# An antibody Fv against an HMA domain, one side chain at a time

Our target comes from an HMA domain-containing protein of Pseudomonadota: MQRYKIEDMTCGHCASTVERAIRGVDPTAAIKVDLGTKEVSVETATNRAAIAEALDAAGYKSLPL

Our starting binder is this antibody Fv: VH: EVQLVQSGAEVKKPGASVKVSCKASGYSFRNIIFHWVRQAPGQGLEWIGGILFGHSLKFYRRKFQGRVTMTADTSTSTVYMELSSLRSEDTAVYYCAREDPEHDYALNYWGQGTLVTVSS VL: DVQVTQSPSSLSASVGDRVTITCRSSQSLSESYGNYHLSWYLHKPGKAPQLLIYEISKRASGVPDRFSGSGSGTDFTLTISSLQPEDFATYYCQQSDGDRFTFGQGTKVEIK

Here is the predicted structure of the unmutated complex.
Amino acid sequence: MQRYKIEDMTCGHCASTVERAIRGVDPTAAIKVDLGTKEVSVETATNRAAIAEALDAAGYKSLPL
Amino acid sequence: EVQLVQSGAEVKKPGASVKVSCKASGYSFRNIIFHWVRQAPGQGLEWIGGILFGHSLKFYRRKFQGRVTMTADTSTSTVYMELSSLRSEDTAVYYCAREDPEHDYALNYWGQGTLVTVSS
Amino acid sequence: DVQVTQSPSSLSASVGDRVTITCRSSQSLSESYGNYHLSWYLHKPGKAPQLLIYEISKRASGVPDRFSGSGSGTDFTLTISSLQPEDFATYYCQQSDGDRFTFGQGTKVEIK
Repeated sequence: MQRYKIEDMTCGHCASTVERAIRGVDPTAAIKVDLGTKEVSVETATNRAAIAEALDAAGYKSLPL
Repeated sequence: EVQLVQSGAEVKKPGASVKVSCKASGYSFRNIIFHWVRQAPGQGLEWIGGILFGHSLKFYRRKFQGRVTMTADTSTSTVYMELSSLRSEDTAVYYCAREDPEHDYALNYWGQGTLVTVSS
Repeated sequence: DVQVTQSPSSLSASVGDRVTITCRSSQSLSESYGNYHLSWYLHKPGKAPQLLIYEISKRASGVPDRFSGSGSGTDFTLTISSLQPEDFATYYCQQSDGDRFTFGQGTKVEIK
């Protein structure tokens, strides 16, 4: 289970973009977004660097938790 | 009013590349995904890939991985698709399309299409 | 990749008929924020495709009430309650398996 804080993830469309970025590297990832805390939880075999890179490519800086 | 205007028809030889443009008008396009879809003669619609406007995130159908490049120019509100190593089966009408932020995952707006003909 | 199969490939119908087109996905659709990613499009020769239905059952702006969508899991349906002359076209379902889109092969609706 990987968790990330994404300060710029402020709306439903933002959450959808975050999900799509992650599924771009792992289509089977289980993803849970919490807009209240601005956190995303990802169940994936993909390494943290690849997930963070995908989020950055979508314009979302992330902080691993 | 959202409009997508594509570049004109192209005729190419096998092995060449083609770059099709799609100029968008309307409100801000940041964080909106633009897609490319084609239709070969007598065939159905085929999704090629998409690009998140204003960012480097791109999605390509596996079949096109390695032959397609999608780019965007934010200063001109234009997205591009370049397809390389063209074959006769790449002859198709190529459409750009855009999602709407209120309706993610649906292609709400479409360009007029660009015919690309690949012939020897 | 997720596969999407439409049925039938073509059909003949008369003005006023009720028409039903089905779309079957090889995998159950995933929700994203409670939204299913299944859409229907109309396409006529020489024109761009037109969005009819998004999120399984919601009509796009300007789409007449005779068009409706339904379904869940792997099975989805587009219904035209009373076919009009302008409805003779090819219809496509489209789904997403996350970031990748897949179109069905199309259903051609022809005049009888």

I'll mark heavy-chain residues H: and light-chain residues L:, and leave target residues without a prefix. Numbering runs sequentially along each chain. Every structure here is predicted, and every effect comes from comparing modelled interfaces, with nothing measured.

The site is mostly helical. Along one stretch, H:N31 and H:D104 hydrogen-bond to H13, L:S32 bonds to E19, and H:I33, H:F59, H:E99 and H:Y105 gather around R20. CDR-H2 covers A57, A58 and G59, while L:Y33 rests against A15 and V33. We compare each variant with the parent, meaning the best design so far.

## R20 and the CDR-H2 patch

Here's my read on H:E99D, in CDR-H3: probably a large loss in predicted affinity. The parent's glutamate forms a salt bridge with R20, but with aspartate the model cannot place the binder reliably. The charge is the same and the side chain is one methylene shorter, so I infer that reach matters.

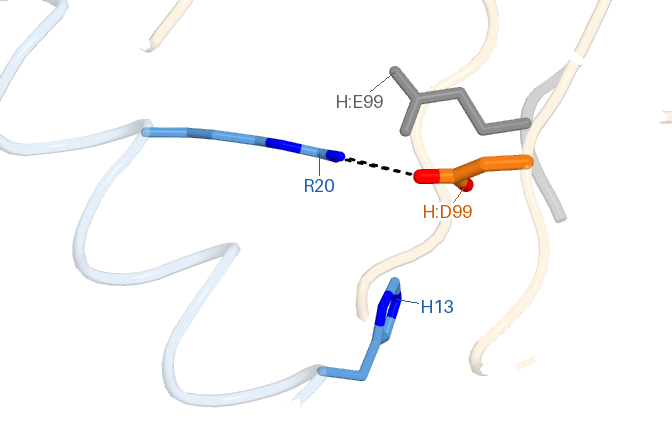
Here is H:E99D near H13 and R20, with the old side chain gray, the new one orange and target residues blue. Each close-up shows one of several predicted models, with close polar atoms joined by dashes; only those that persist from model to model count as bonds in the text.

Introduced into CDR-H2, H:H55Y gives a predicted affinity that is essentially conserved. Tyrosine lies against A58 and G59, as histidine does. H:N31 gains a hydrogen bond to Y60 and H:P101 meets H13, without a clear benefit, so we keep the parent.

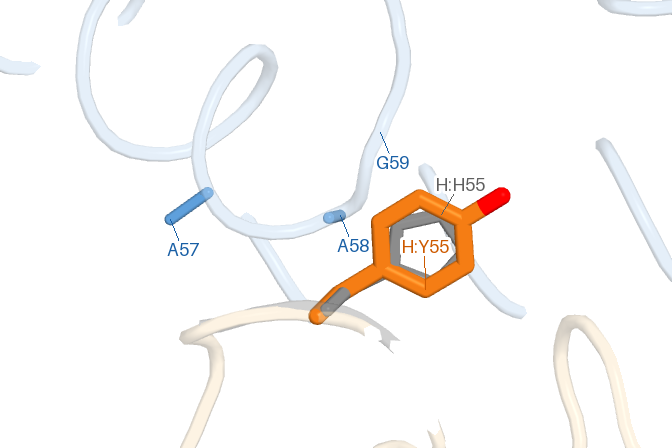
H:H55Y is shown beside A57, A58 and G59.

Following H:L52Y, also in CDR-H2, the complex shows severely impaired binding in the prediction. Leucine fits against T17 and A58, whereas the tyrosine variant has no trustworthy docked arrangement. Perhaps a long, rigid ring is too much for that space.

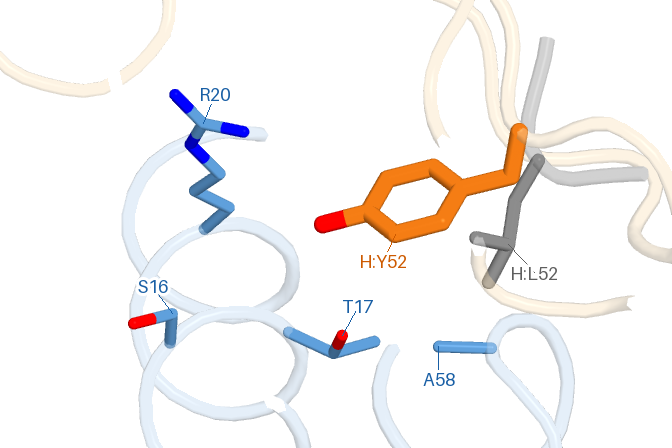
H:L52Y appears with S16, T17, R20 and A58.

My read on H:I33F, in CDR-H1, is a probable gain in computed affinity. Both side chains contact R20, and H:F59 now also reaches G24. A flat aromatic face can suit arginine's guanidinium group better than a branched aliphatic chain does, which may explain the gain. This variant becomes the parent.

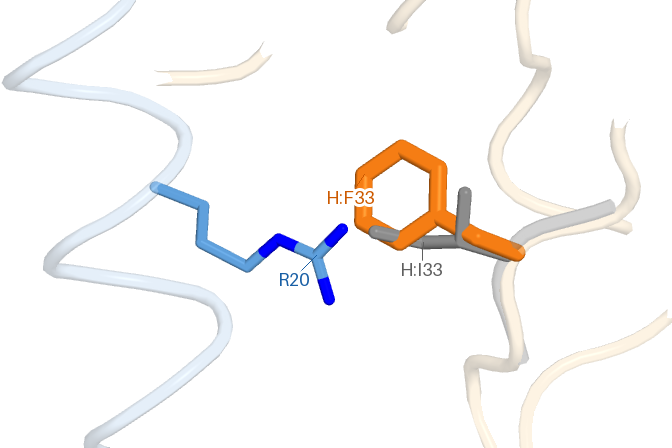
H:I33F is drawn next to R20.

Introduced into this new parent, H:H55Y again leaves predicted affinity about where it is. Either ring covers A58 and G59, and tyrosine's extra size finds no new partner. Histidine stays.

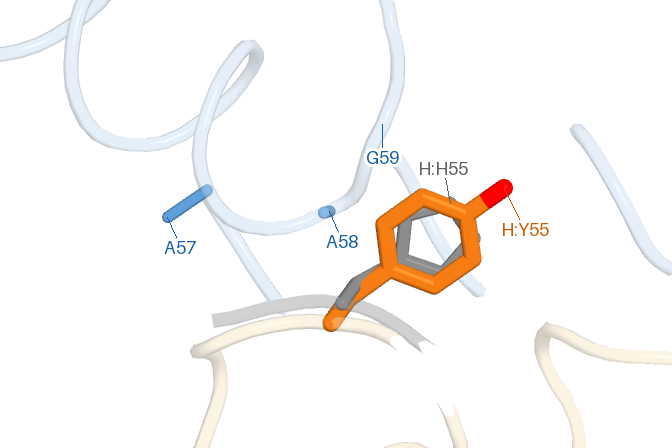
This view shows H:H55Y with A57, A58 and G59.

## The CDR3 loops along the helix

Following H:P101D, in CDR-H3, the modelled complex shows roughly unchanged binding. Proline leans on H13, while aspartate only grazes it. That contact seems to contribute little, and we retain proline.

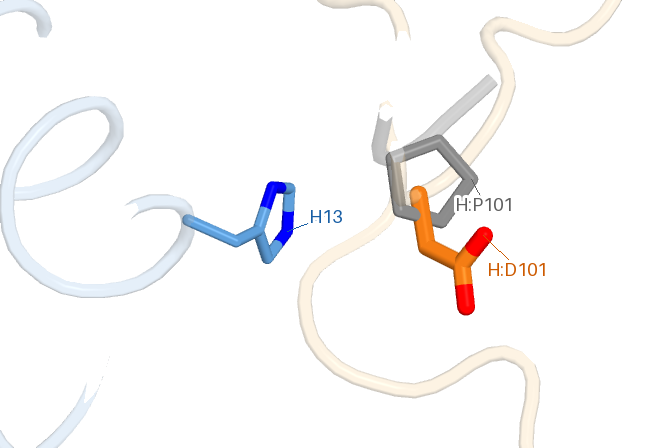
H:P101D is shown near H13.

Here's my read on L:D99G, in CDR-L3: probably a gain in predicted affinity. The aspartate lies against R20, forms a salt bridge with it and hydrogen-bonds to the backbone of G24. Glycine gives up nearly all of that, but CDR-L1 gains backbone hydrogen bonds, from L:E31 to R23 and from L:Y33 to E19.

Removing the side chain may let the light chain settle more comfortably on the helix, so even a salt bridge can be worth trading away. We carry L:D99G forward alongside H:I33F.

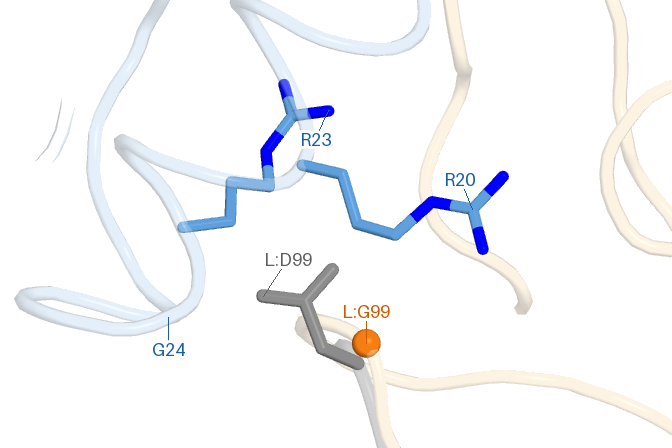
L:D99G appears with R20, R23 and G24.

Introduced into CDR-H3, H:Y105F gives a computed affinity that is about the same. The ring still rests on R20, suggesting that the hydroxyl is dispensable. Notice that the bond from L:E31 to R23 disappears at no clear cost. The parent keeps its tyrosine.

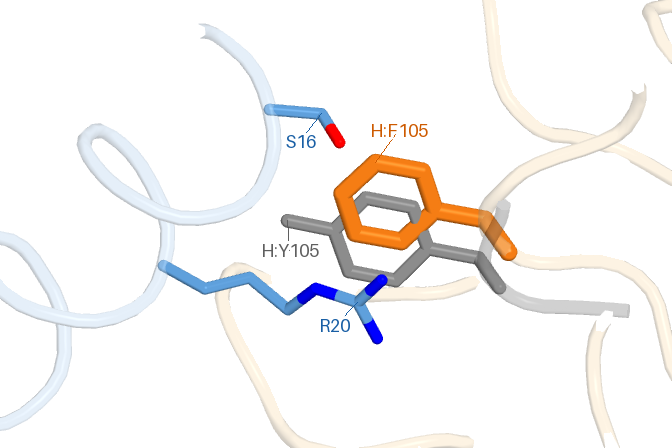
H:Y105F is drawn beside R20.

Following L:F101W, in CDR-L3, the complex is predicted to show impaired binding. Neither ring does more than brush R20. H:D104 gains a salt bridge to R20, and L:E31 loses its bond to R23. The bulkier indole may disturb neighbouring loops, but the contacts don't settle the cause.

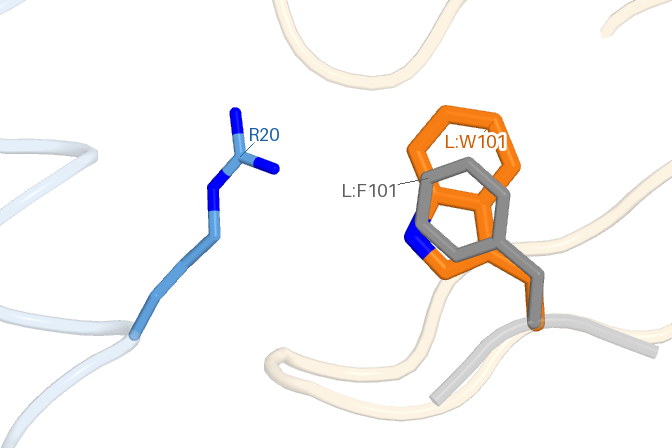
This view shows L:F101W and R20.

## The heavy-chain face, from H13 to G59

My read on H:F33D is a probable steep drop in modelled affinity. The phenylalanine lies against R20, and with aspartate no convincing complex emerges. An acid near arginine sounds attractive, yet both isoleucine and phenylalanine do better, so this position appears to need nonpolar bulk.

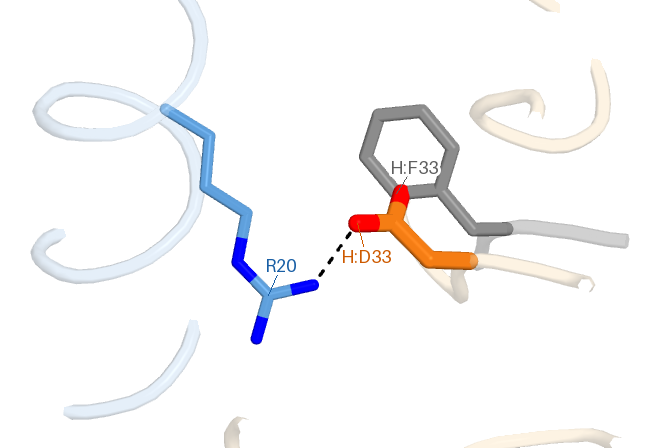
H:F33D is shown next to R20.

Introduced into CDR-H3, H:D104S gives a predicted affinity that is compromised. Serine keeps the hydrogen bonds to H13 and S16 but loses aspartate's packing against S16. The contact of H:L57 with A57 loosens, and the bond from L:E31 to R23 goes. Hydrogen bonding alone seems insufficient here.

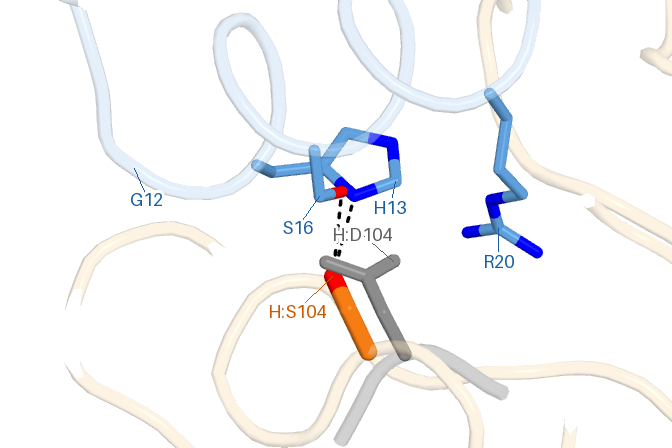
H:D104S appears with G12, H13, S16 and R20.

Following H:H55R, the complex shows essentially unchanged binding in the model. Arginine covers A58 and G59 as histidine does, although H:L52 slips away from T17. This position seems tolerant of quite different side chains, and the parent stands.

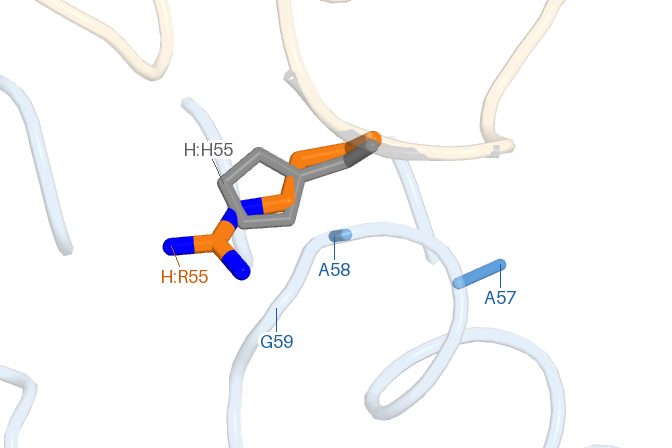
H:H55R is drawn beside A57, A58 and G59.

Here's my read on H:E99Q: probably a major loss in predicted affinity. Glutamine has glutamate's length but cannot form its salt bridge to R20, and the model finds no dependable binding mode. Together with the aspartate variant, this suggests that both charge and reach are needed.

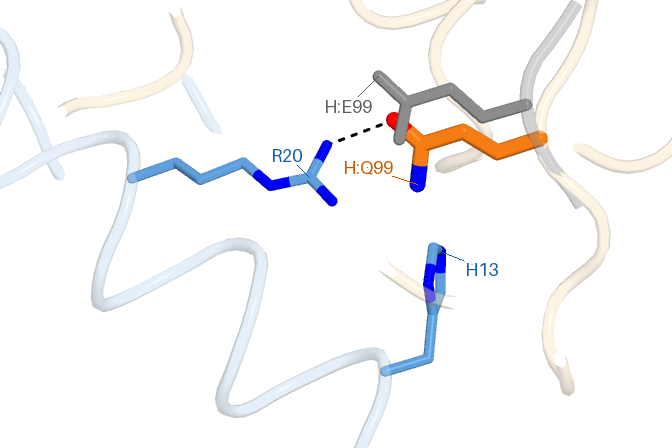
This view shows H:E99Q with H13 and R20.

Introduced into the binder, H:D104H lowers the expected affinity. Histidine lies against H13 and S16 and keeps the hydrogen bond to S16, but not the one to H13. L:Y33 gains contact with R23, while H:P101 leaves H13 and the bonds from L:E31 to R23 and L:S32 to E19 disappear. The new packing may be too little to offset those losses.

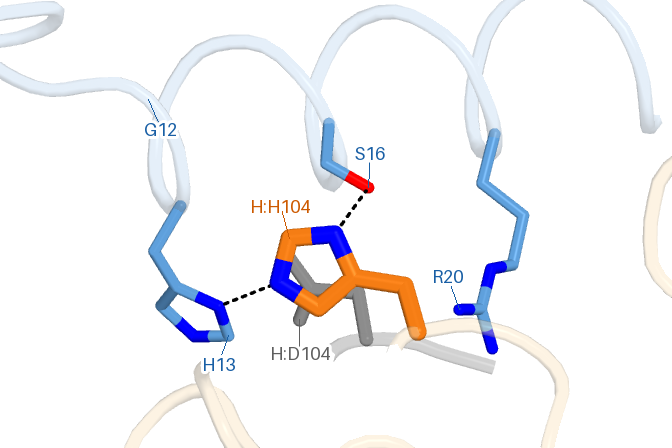
H:D104H is shown near G12, H13, S16 and R20.

Following H:D104F, predicted binding is about unchanged. Phenylalanine trades aspartate's hydrogen bonds for packing across G12, H13 and S16. H:I32 now meets H13, and H:Y105 contacts S16 and hydrogen-bonds to E19.

As with serine, H:L57 loses its packing with A57 and L:E31 its bond to R23, so those losses alone can't explain serine's result. Broader packing plausibly compensates here, but with no clear gain we keep aspartate.

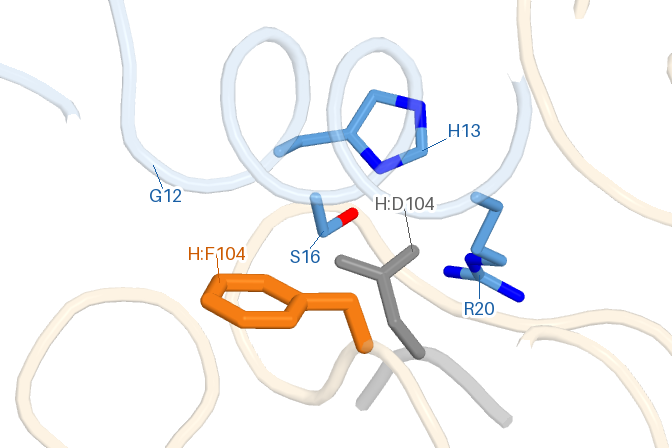
H:D104F appears beside G12, H13, S16 and R20.

My read on H:F59R, in CDR-H2, is that computed affinity probably falls sharply. Phenylalanine sits against R20 and G24, whereas the arginine variant cannot be positioned with confidence. Losing the ring and bringing a positive charge up to R20 could both contribute.

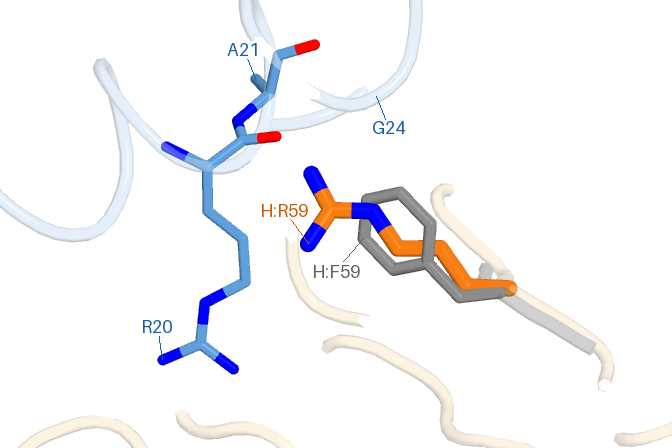
H:F59R is overlaid on the parent's pose, with R20, A21 and G24 drawn.

## What this target wants

The best design overall carries H:I33F and L:D99G: VH: EVQLVQSGAEVKKPGASVKVSCKASGYSFRNIFFHWVRQAPGQGLEWIGGILFGHSLKFYRRKFQGRVTMTADTSTSTVYMELSSLRSEDTAVYYCAREDPEHDYALNYWGQGTLVTVSS VL: DVQVTQSPSSLSASVGDRVTITCRSSQSLSESYGNYHLSWYLHKPGKAPQLLIYEISKRASGVPDRFSGSGSGTDFTLTISSLQPEDFATYYCQQSDGGRFTFGQGTKVEIK

Its predicted binding is far better than that of the starting design, with moderate confidence in the modelled interface.

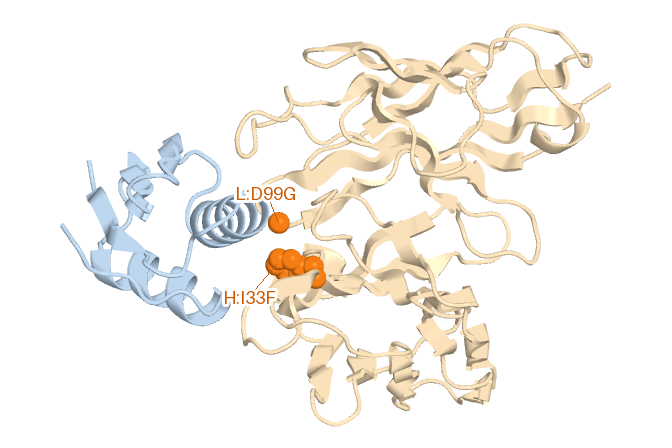
The whole final complex shows the target in pale blue, the binder in pale orange and the side chains that differ from the start as orange spheres.

The predictions favor a binder built around R20, with glutamate at H:99 for the salt bridge and aromatic rings at H:33, H:59 and H:105, where tyrosine and phenylalanine serve about equally. They prefer leucine to tyrosine at H:52, against T17 and A58. At L:99 they favor glycine, which comes with added CDR-L1 hydrogen bonds to the helix.

Near H13 and S16, H:104 can use either aspartate's polar contacts or phenylalanine's broad packing, while serine and histidine fare worse. H:55 and H:101 tolerate the substitutions tried. The changes to avoid, on these predictions, are shortening or neutralizing H:E99, putting an acid at H:33 or arginine at H:59, and adding bulk at H:52 or L:101.